# An antibody Fv against an HTH-type transcriptional regulator

The target was an HTH-type transcriptional regulator MT1864/Rv1816-like C-terminal domain-containing protein from Actinomycetes.

Target sequence, possibly a single domain: MARAILRGYDLAEPDQTHAVRMLGSVFHGYVSLETAGGFSHTAVDPQESRAWILDSLDALLRNRATS

Starting Fv, numbered sequentially along each chain: VH: EVQLVESGGGLVQPGGSLRLSCAASGFTDKNYVSHWVRQAPGKGLEWVASIITFKGKTYYADSVKGRFTISADTSKNTAYLQMNSLRAEDTAVYYCARFQAFPLEGEDEEQYWGQGTLVTVSS VL: DIQMTQSPSSLSASVGDRVTITCRASQSIDDDLAWYQQKPGKAPKLLIYSASTLQSGVPSRFSGSRSGTDFTLTISSLQPEDFATYYCQQDYDLLLTFGQGTKVEIK

A model of the two together, with the target as the first chain:
Amino acid sequence: MARAILRGYDLAEPDQTHAVRMLGSVFHGYVSLETAGGFSHTAVDPQESRAWILDSLDALLRNRATS
Amino acid sequence: EVQLVESGGGLVQPGGSLRLSCAASGFTDKNYVSHWVRQAPGKGLEWVASIITFKGKTYYADSVKGRFTISADTSKNTAYLQMNSLRAEDTAVYYCARFQAFPLEGEDEEQYWGQGTLVTVSS
Amino acid sequence: DIQMTQSPSSLSASVGDRVTITCRASQSIDDDLAWYQQKPGKAPKLLIYSASTLQSGVPSRFSGSRSGTDFTLTISSLQPEDFATYYCQQDYDLLLTFGQGTKVEIK
């Protein structure tokens, strides 16, 4: 699934492998910290942060692919 | 616990419309691609449509292009399939599915499937 | 578009038999192939992903392999619960093409 999505951004190797590792790490880190209760000590809604992260990753991937 | 529940199936005449819904529960923190897959009675699985939720990019099988529209409402954790100009060959059980987009290396590919909803297109 | 040609369309087998099901892709898809089991009235269940990686909780009698564009699902010793329909599915692009299916029946 991951490589199929990244082909839609026109990423080639090695950037495709770097992107898989970056995105996997971001999502794993988010889930691990949320499960451990790491997002409950501020007033900022975790769902707002999740949306902000997703928008930022999309923009980053688009910027890697453009010439 | 992650669950997907389809709804909106039923009997409709040719040329009619239906809207299928796929409500998810227990999905909080992983990025998924939502899919619709259909199965005509006694036949195999046929992919219908997909949406990448974080960028909104959609994909359609040639057999449904221009007639079906996939969408998602992330605030309701629900995916939709709008089916217009229905034909007899659209008669099938429609499954919704969510496939994990970016599993870590060495982790399983998480997939979740609904129970299916029957759409019958008949005069 | 990527086409998946699955064979055979059906087979009859006895408990304990070794069963082999084949899928061929119409182009290179790397290891981006999954195998599913489906029983009547139920959604498909993922068995193998990335051509050869067994999903957690799936019995070790199931295995997958690849040679070029040819992919094989093997059940080393068929059990009563393995009588079902099996599908391959390419995961190389987002146009998720399935094979036609293989029905495994009691002999």
């Amino acid at each position: 699934m991951a490589r199929a999505i990244l082909r839609g951004y026109d990423l080639a190797e090695p950037d495709q492998t770097h992107a898989v590792r970056m995105l996997g790490s971001v999502f794993h880190g988010y889930v691990s910290l949320e499960t451990a209760g790491g997002f409950s000590h501020t007033a900022v809604d975790p769902q707002e942060s999740r949306a902000w992260i997703l928008d930022s990753l999309d923009a980053l991937l688009r910027n890697r692919a453009t010439s | 616990e992650v669950q997907l529940v389809e709804s909106g199936g039923g009997l409709v005449q040719p040329g009619g419309s239906l809207r299928l819904s796929c409500a998810a529960s227990g999905f909080t923190d992983k990025n998924y691609v939502s899919h619709w897959v259909r199965q005509a009675p006694g036949k195999g699985l046929e992919w219908v449509a997909s949406i990448i939720t974080f960028k909104g990019k959609t994909y359609y099988a040639d057999s449904v292009k221009g007639r079906f529209t996939i969408s998602a409402d992330t605030s309701k954790n629900t995916a939709y399939l709008q089916m217009n100009s229905l034909r007899a060959e659209d008669t099938a059980v429609y499954y919704c599915a969510r496939f994990q987009a970016f599993p870590l290396e060495g982790e399983d590919e998480e997939q979740y499937w609904g129970q299916g909803t029957l759409v019958t297109v008949s005069s | 578009d990527i086409q998946m040609t699955q064979s055979p369309s059906s087979l009859s087998a006895s408990v304990g038999d070794r069963v082999t099901i084949t899928c061929r892709a119409s182009q290179s898809i790397d290891d981006d192939l999954a195998w599913y089991q489906q029983k009547p009235g139920k959604a498909p269940k993922l068995l193998i992903y990335s051509a050869s990686t067994l999903q957690s909780g799936v019995p070790s009698r199931f295995s997958g392999s690849r040679s070029g564009t040819d992919f094989t699902l093997t059940i080393s010793s068929l059990q009563p619960e393995d009588f079902a329909t099996y599908y391959c599915q390419q995961d190389y692009d987002l146009l998720l093409t399935f094979g036609q299916g293989t029905k495994v029946e009691i002999k």

All structures and binding outcomes here were computed, and none was measured in an assay.

## 1. CDR-H3 and CDR-L3

Once VH Phe99Arg, VH Phe102Leu and VL Leu96Phe were introduced, the binder was predicted to bind more loosely. Originally, VH Phe102 lay against target Ala2, Ile5, Leu6, Leu23 and Phe27, while VH Phe99 met target Met1 and VL Leu96 grazed it. The variant could not be placed reliably, so its contacts offered no explanation. The starting design remained the running best.

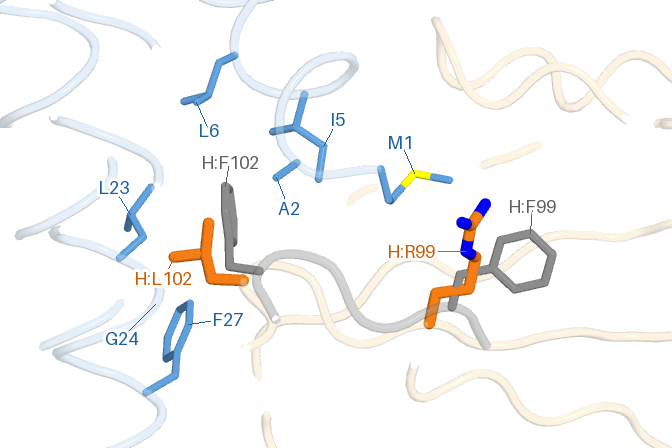
VH Phe102Leu and Phe99Arg, overlaid on the earlier pose near target Met1, Ile5 and Phe27, with old side chains gray, new ones orange and target residues blue. Only one of the repeated predictions is pictured each time, with dashes for its possible hydrogen bonds; the discussion ignores those that don't recur across predictions.

## 2. CDR-H1

The modelled grip of the VH Lys30Ile variant tightened greatly. The lysine had only brushed target Val31, whereas isoleucine settled against target Phe27, Tyr30, Arg50 and Leu54. A branched hydrocarbon probably suited this largely nonpolar patch better than a positive charge near an arginine. Although VH Phe54 gave up target Leu54 and VH Leu104 left target Gly24, this design became the running best.

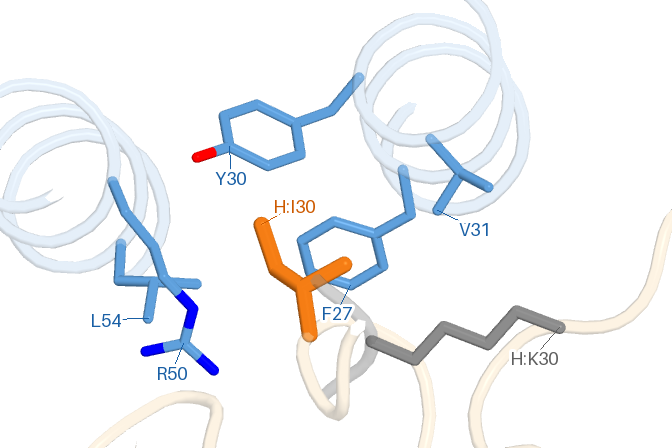
VH Lys30Ile with target Phe27, Tyr30, Val31, Arg50 and Leu54.

## 3. CDR-H3

Due to VH Pro103Ile, the predicted interaction was undermined. The proline had made no lasting contact, and isoleucine just reached target Val20. Both contacts surrendered in design 2 returned, so lost contacts did not explain the result. Proline restricts the backbone and may have held the loop in a useful shape. It was retained.

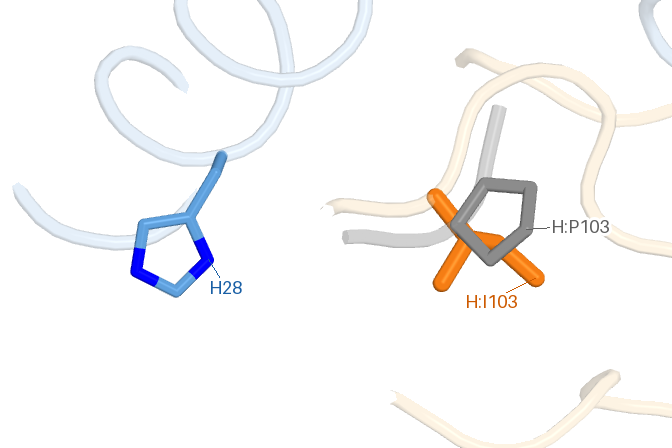
VH Pro103Ile with target His28.

## 4. CDR-H3

For VH Phe102Ser, the prediction was greatly reduced binding. No dependable pose emerged. A small, polar serine presumably could not replace the ring that had bridged target Ala2, Ile5 and Leu6 on one side and Leu23 and Phe27 on the other. The running best stood.

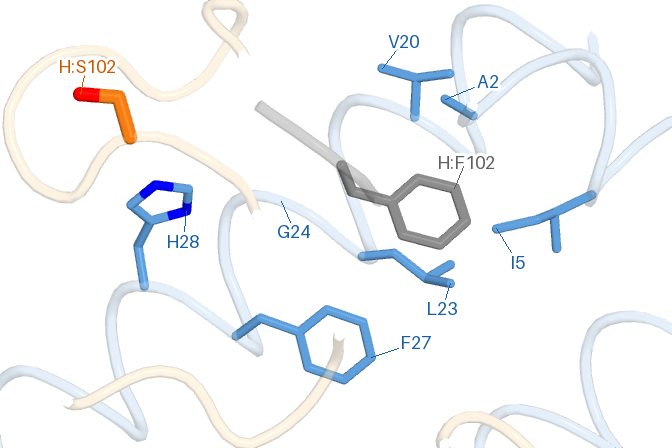
VH Phe102Ser, overlaid on the earlier pose near target Ala2, Ile5, Leu23 and Phe27.

## 5. CDR-H1 and CDR-H3

Once VH Phe27Asn, Val33Phe and Ala101Trp were combined, the binder was expected to bind far more loosely. VH Asn27 grazed target Thr35 from a previously idle position, and VH Phe33 added target Ile5 to its contact with Met1. VH Trp101 lay against target Ala2, Ile5 and Phe27, but lacked the alanine's backbone hydrogen bond to Ala2.

Elsewhere, VH His35 lost target Met1, and VH Phe54 left target Leu23 and Phe27. The larger rings may have crowded their neighbors, though no single mutation could be blamed. None was kept.

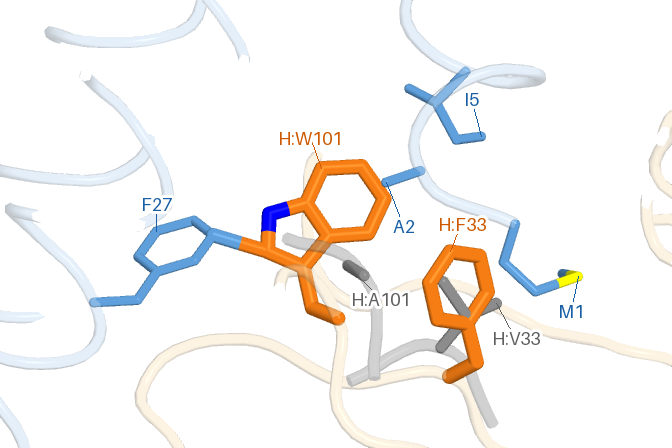
VH Ala101Trp and Val33Phe with target Met1, Ala2, Ile5 and Phe27.

## 6. CDR-H2

The computed grip of the VH Phe54Thr variant loosened. In the running best, the ring reached target Tyr9, Leu23, Phe27, Leu57, Asp58 and Leu61. Threonine met only target Leu54 and was probably too short and polar for this leucine-rich pocket. The mutation was dropped.

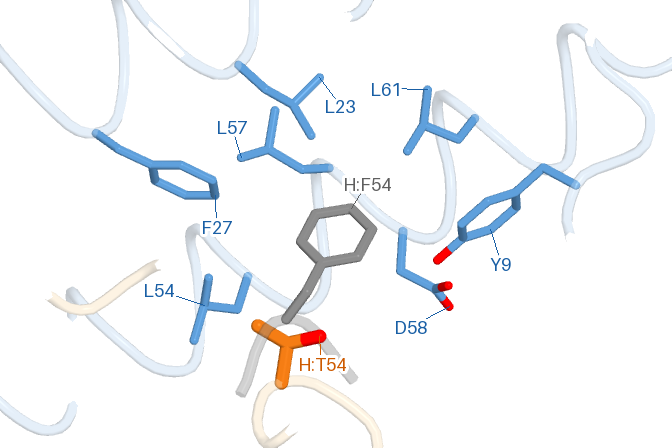
VH Phe54Thr with target Tyr9, Leu23, Phe27, Leu54, Leu57 and Leu61.

## 7. CDR-L3

With VL Tyr92Pro, the modelled interaction was undermined. The backbone hydrogen bond to target Arg7 survived, but the side-chain contact with it disappeared. VH His35 and VL Asp91 also lost their hold on target Met1. An aromatic face suits an arginine, and its removal may have outweighed gains elsewhere, including a backbone hydrogen bond from VH Phe102 to target His28. Tyrosine stayed.

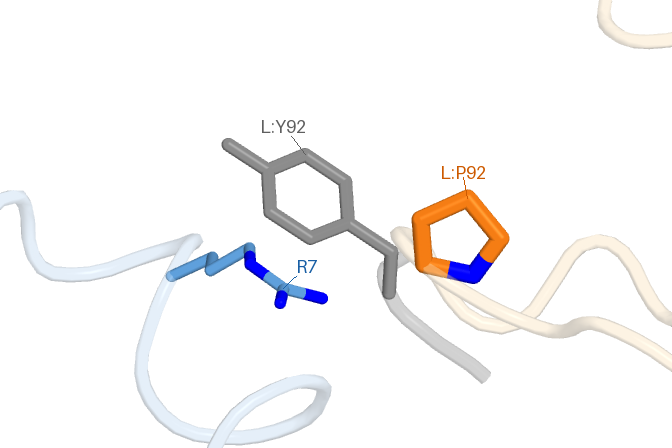
VL Tyr92Pro with target Arg7.

## 8. CDR-H1

The prediction for VH Phe27Trp was reduced binding. Neither ring touched the target consistently, so the effect was presumably indirect. VH His35 lost target Met1, and VL Asp91 lost its hydrogen bond to that residue's backbone, suggesting that the extra bulk altered how the Fv sat. The running best was unchanged.

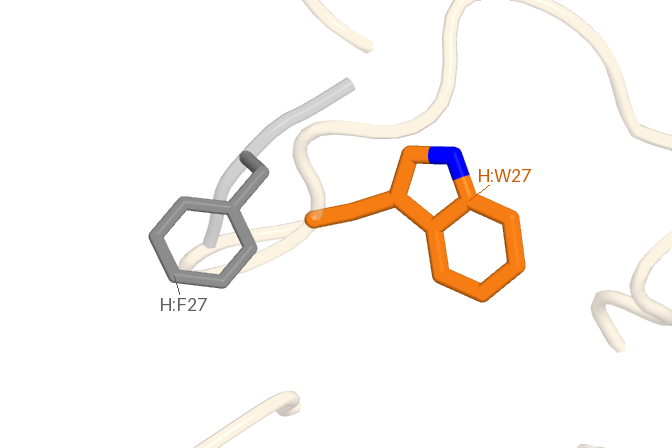
VH Phe27Trp, with the old binder overlaid on the new pose and no target residue near enough to draw.

## 9. CDR-H3, CDR-L1 and CDR-L3

Once VH Leu104Arg, VL Asp32Thr and VL Tyr92Ile were in place, the binder was predicted to bind much more loosely. VH Arg104 kept the leucine's contact with target His28 and added a hydrogen bond. However, VL Thr32 lost the salt bridge to target Arg7, and VL Ile92 held that arginine only through the backbone. Removing both a countercharge and a ring from Arg7 was a plausible, unisolated cause. The design was set aside.

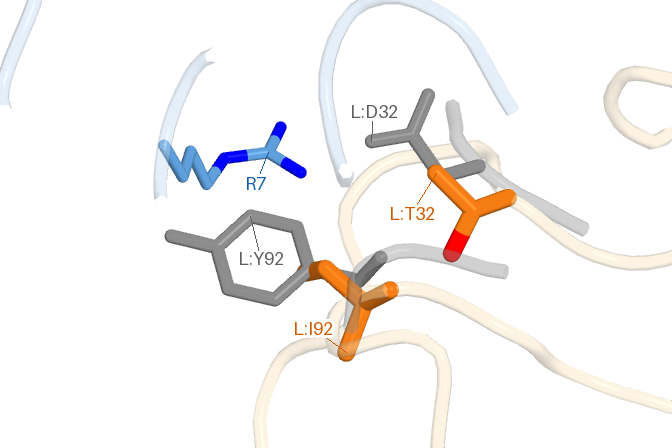
VL Tyr92Ile and Asp32Thr with target Arg7.

## 10. CDR-H1 and CDR-H3

The expected grip of the variant carrying VH Ile30His, Phe102Tyr and Leu104Tyr loosened sharply. Its placement was too uncertain for contacts to be read. The original residues had all lain against the target, VH Ile30 and Phe102 sharing target Phe27 and VH Leu104 meeting target His28. More polar replacements may have fitted poorly, but their effects could not be separated. None was adopted.

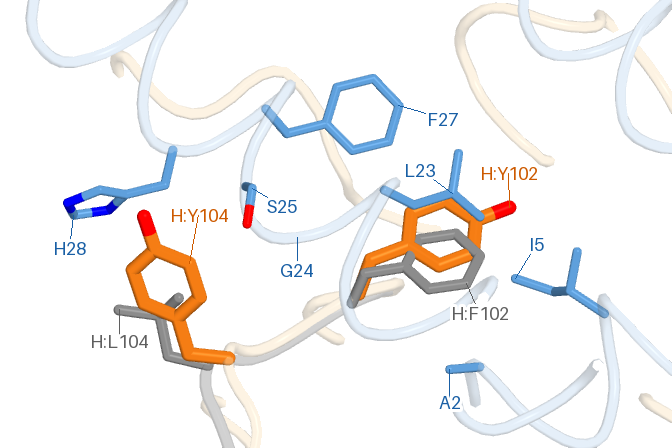
VH Phe102Tyr and Leu104Tyr with target Ile5, Leu23, Phe27 and His28.

## 11. CDR-H3 and CDR-L3

Due to VH Phe102Tyr, VH Leu104Val and VL Tyr92Trp together, the computed interaction was severely undermined. VH Tyr102 kept most of the phenylalanine's partners but lost target Leu6, and the shorter VH Val104 fell away from target His28. VL Trp92 preserved the contacts with target Arg7. These modest changes did not fully explain so large a loss, although a hydroxyl in the nonpolar site may have contributed. The running best held.

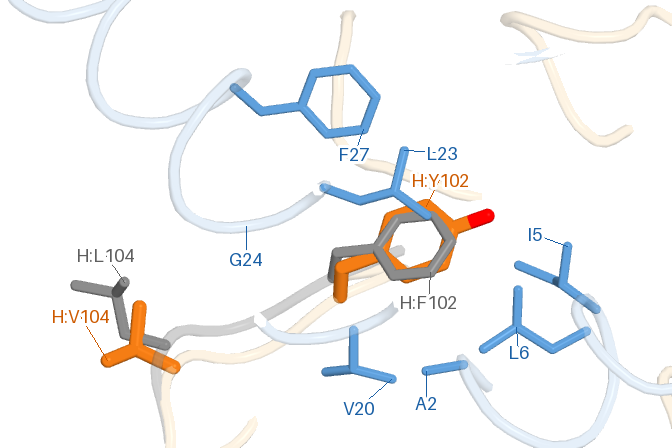
VH Phe102Tyr and Leu104Val with target Ala2, Ile5, Leu6, Leu23 and Phe27.

## 12. CDR-H2, CDR-H3 and CDR-L1

For VH Phe54Tyr, VH Glu105Thr and VL Asp30Tyr, the prediction was much weaker binding. VH Tyr54 hydrogen-bonded to target Tyr9 and met target Leu54, but abandoned the rest of the phenylalanine's pocket. VH Thr105 and VL Tyr30 merely skimmed target Arg21 and Arg7, respectively, where the acids had formed salt bridges. Any of these losses could have mattered, and the design was discarded.

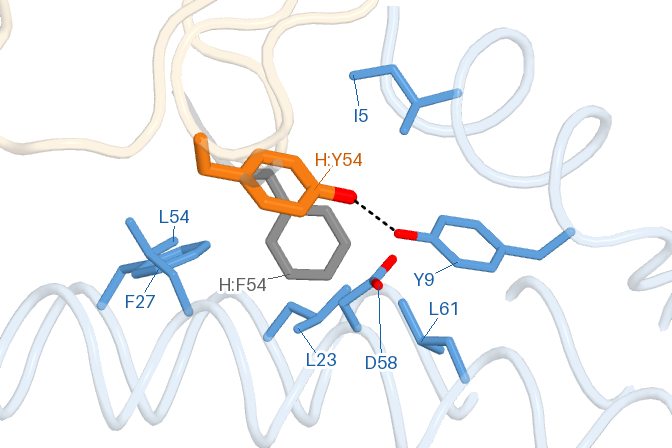
VH Phe54Tyr with target Tyr9, Leu23, Phe27, Leu54 and Leu61.

## 13. CDR-H1

Once VH His35Phe was made, the binder was modelled as binding more loosely. Histidine had rested against target Met1, but phenylalanine made no steady contact, and the hydrogen bond from VL Asp91 to the Met1 backbone vanished. This site apparently depended on precise fit more than on added hydrophobicity. Histidine was kept.

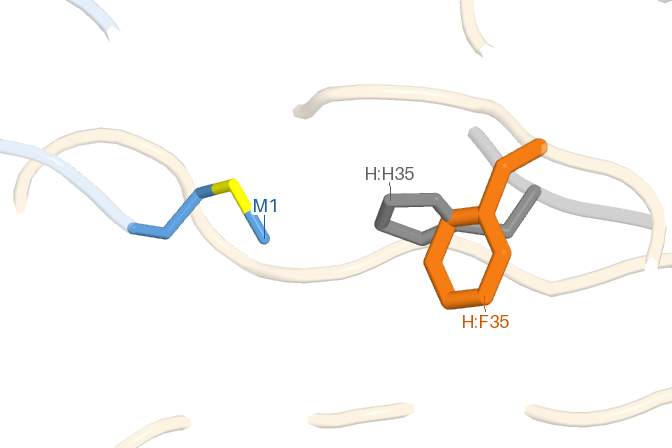
VH His35Phe with target Met1.

## 14. CDR-H1, CDR-H2 and CDR-L3

The predicted grip of the variant carrying VH Thr28Asn, VH Phe54Met and VL Leu94Ile tightened. VH Thr28 had only skirted target Val31, Glu34 and Arg50, whereas asparagine lay against Val31 and hydrogen-bonded to Glu34. Flexible, nonpolar VH Met54 kept target Leu23, Leu57, Asp58 and Leu61 while releasing Tyr9 and Phe27. VL Ile94 touched target Met1, Ala4 and Ile5 more lightly than leucine had.

The new hydrogen bond may have helped, but credit belonged to the combination, which became the running best.

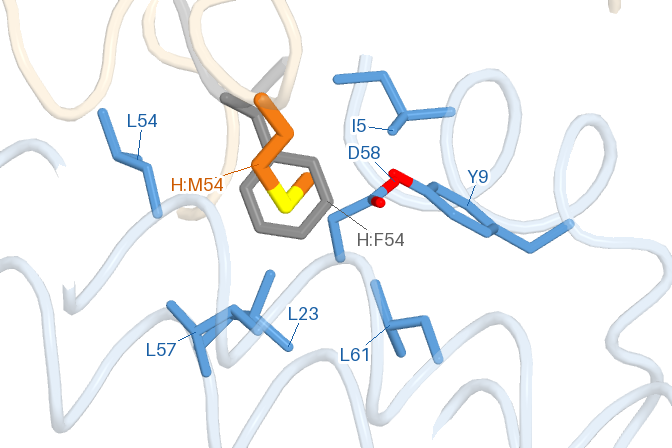
VH Phe54Met with target Tyr9, Leu23, Leu57, Asp58 and Leu61.

## 15. CDR-H3, CDR-L1 and CDR-L3

With VH Leu104Ser, VL Asp32Arg and VL Tyr92His, the modelled interaction was undermined. VH Ser104 lost target His28, while VL His92 maintained the contacts with target Arg7. VL Arg32 forfeited the salt bridge to Arg7 and only grazed target Met1, perhaps repelled by the like charge. VH His35 and Phe99 also lost target Met1, and VH Lys55 lost its salt bridge to target Asp55. The cause was not isolated, and design 14 remained the running best.

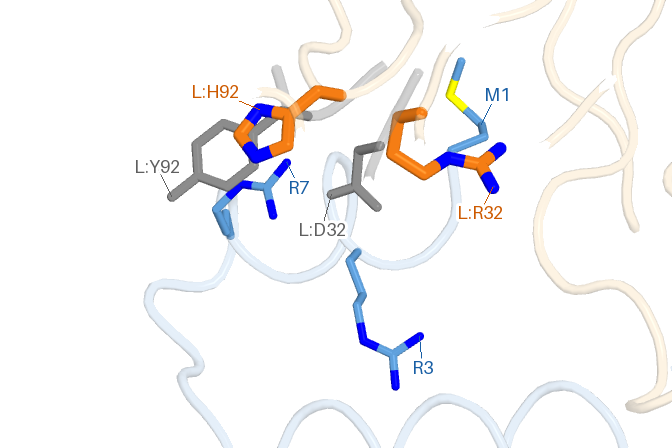
VL Tyr92His and Asp32Arg with target Met1, Arg3 and Arg7.

## 16. CDR-H2

The prediction for VH Met54Tyr was reduced binding. Tyrosine lay along target Leu54, Asp55 and Asp58 and hydrogen-bonded to Asp55, but gave up target Leu23, Leu57 and Leu61. As in design 12, its hydroxyl found a polar partner while the ring left the pocket, apparently a poor exchange. Methionine stayed.

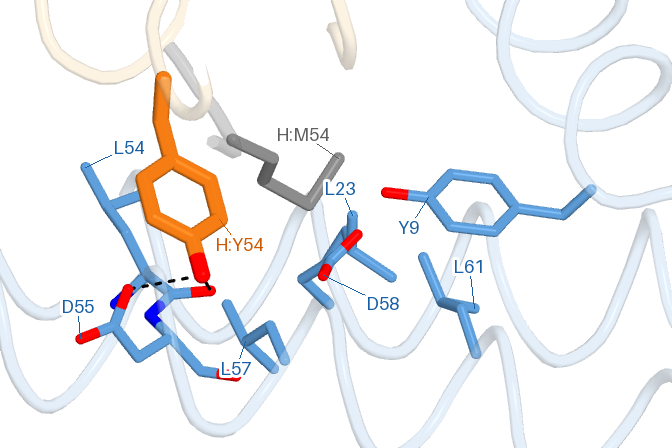
VH Met54Tyr with target Leu23, Leu54, Asp55, Leu57, Asp58 and Leu61.

## What the predictions favored

The overall best was design 14, carrying VH Thr28Asn, Lys30Ile and Phe54Met with VL Leu94Ile. It was predicted to bind far better than the start, with moderate confidence in its modelled interface.

Final sequence: VH: EVQLVESGGGLVQPGGSLRLSCAASGFNDINYVSHWVRQAPGKGLEWVASIITMKGKTYYADSVKGRFTISADTSKNTAYLQMNSLRAEDTAVYYCARFQAFPLEGEDEEQYWGQGTLVTVSS VL: DIQMTQSPSSLSASVGDRVTITCRASQSIDDDLAWYQQKPGKAPKLLIYSASTLQSGVPSRFSGSRSGTDFTLTISSLQPEDFATYYCQQDYDILLTFGQGTKVEIK

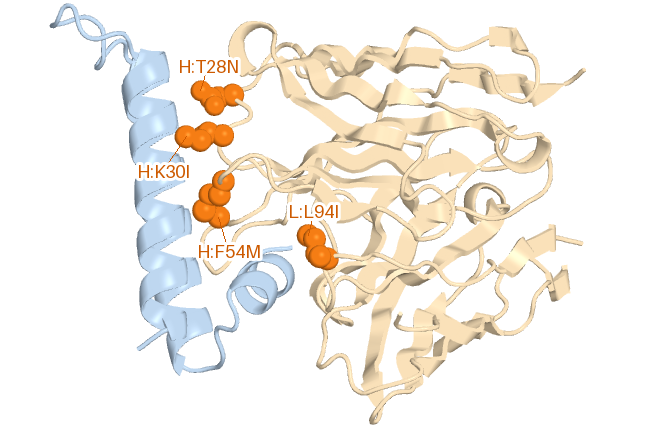
The final complex, with the target pale blue, the binder pale orange and side chains that differ from the start as orange spheres.

The predictions favored nonpolar side chains at three sites on the target's helices: VH Ile30 against target Phe27, Tyr30 and Leu54; VH Phe102 between target Ile5, Leu6, Leu23 and Phe27; and methionine or phenylalanine at VH 54, reaching target Leu23, Leu57 and Leu61.

Around these, they favored an aromatic VL 92 beside target Arg7, and VH His35 and VL Asp91 at target Met1. The best design also paired VL Asp30 and Asp32 with target Arg7, VH Glu105 with target Arg21, VH Leu104 with target His28 and VH Asn28 with target Glu34, although none of these pairings was tested alone.

They disfavored small or hydroxyl-bearing residues at VH 54 and 102, combinations that removed the acids facing the target's arginines, and hydrogen bonds gained at the expense of nonpolar burial. They also favored leaving VH Phe27 and Pro103 in place, even though neither made steady contact with the target.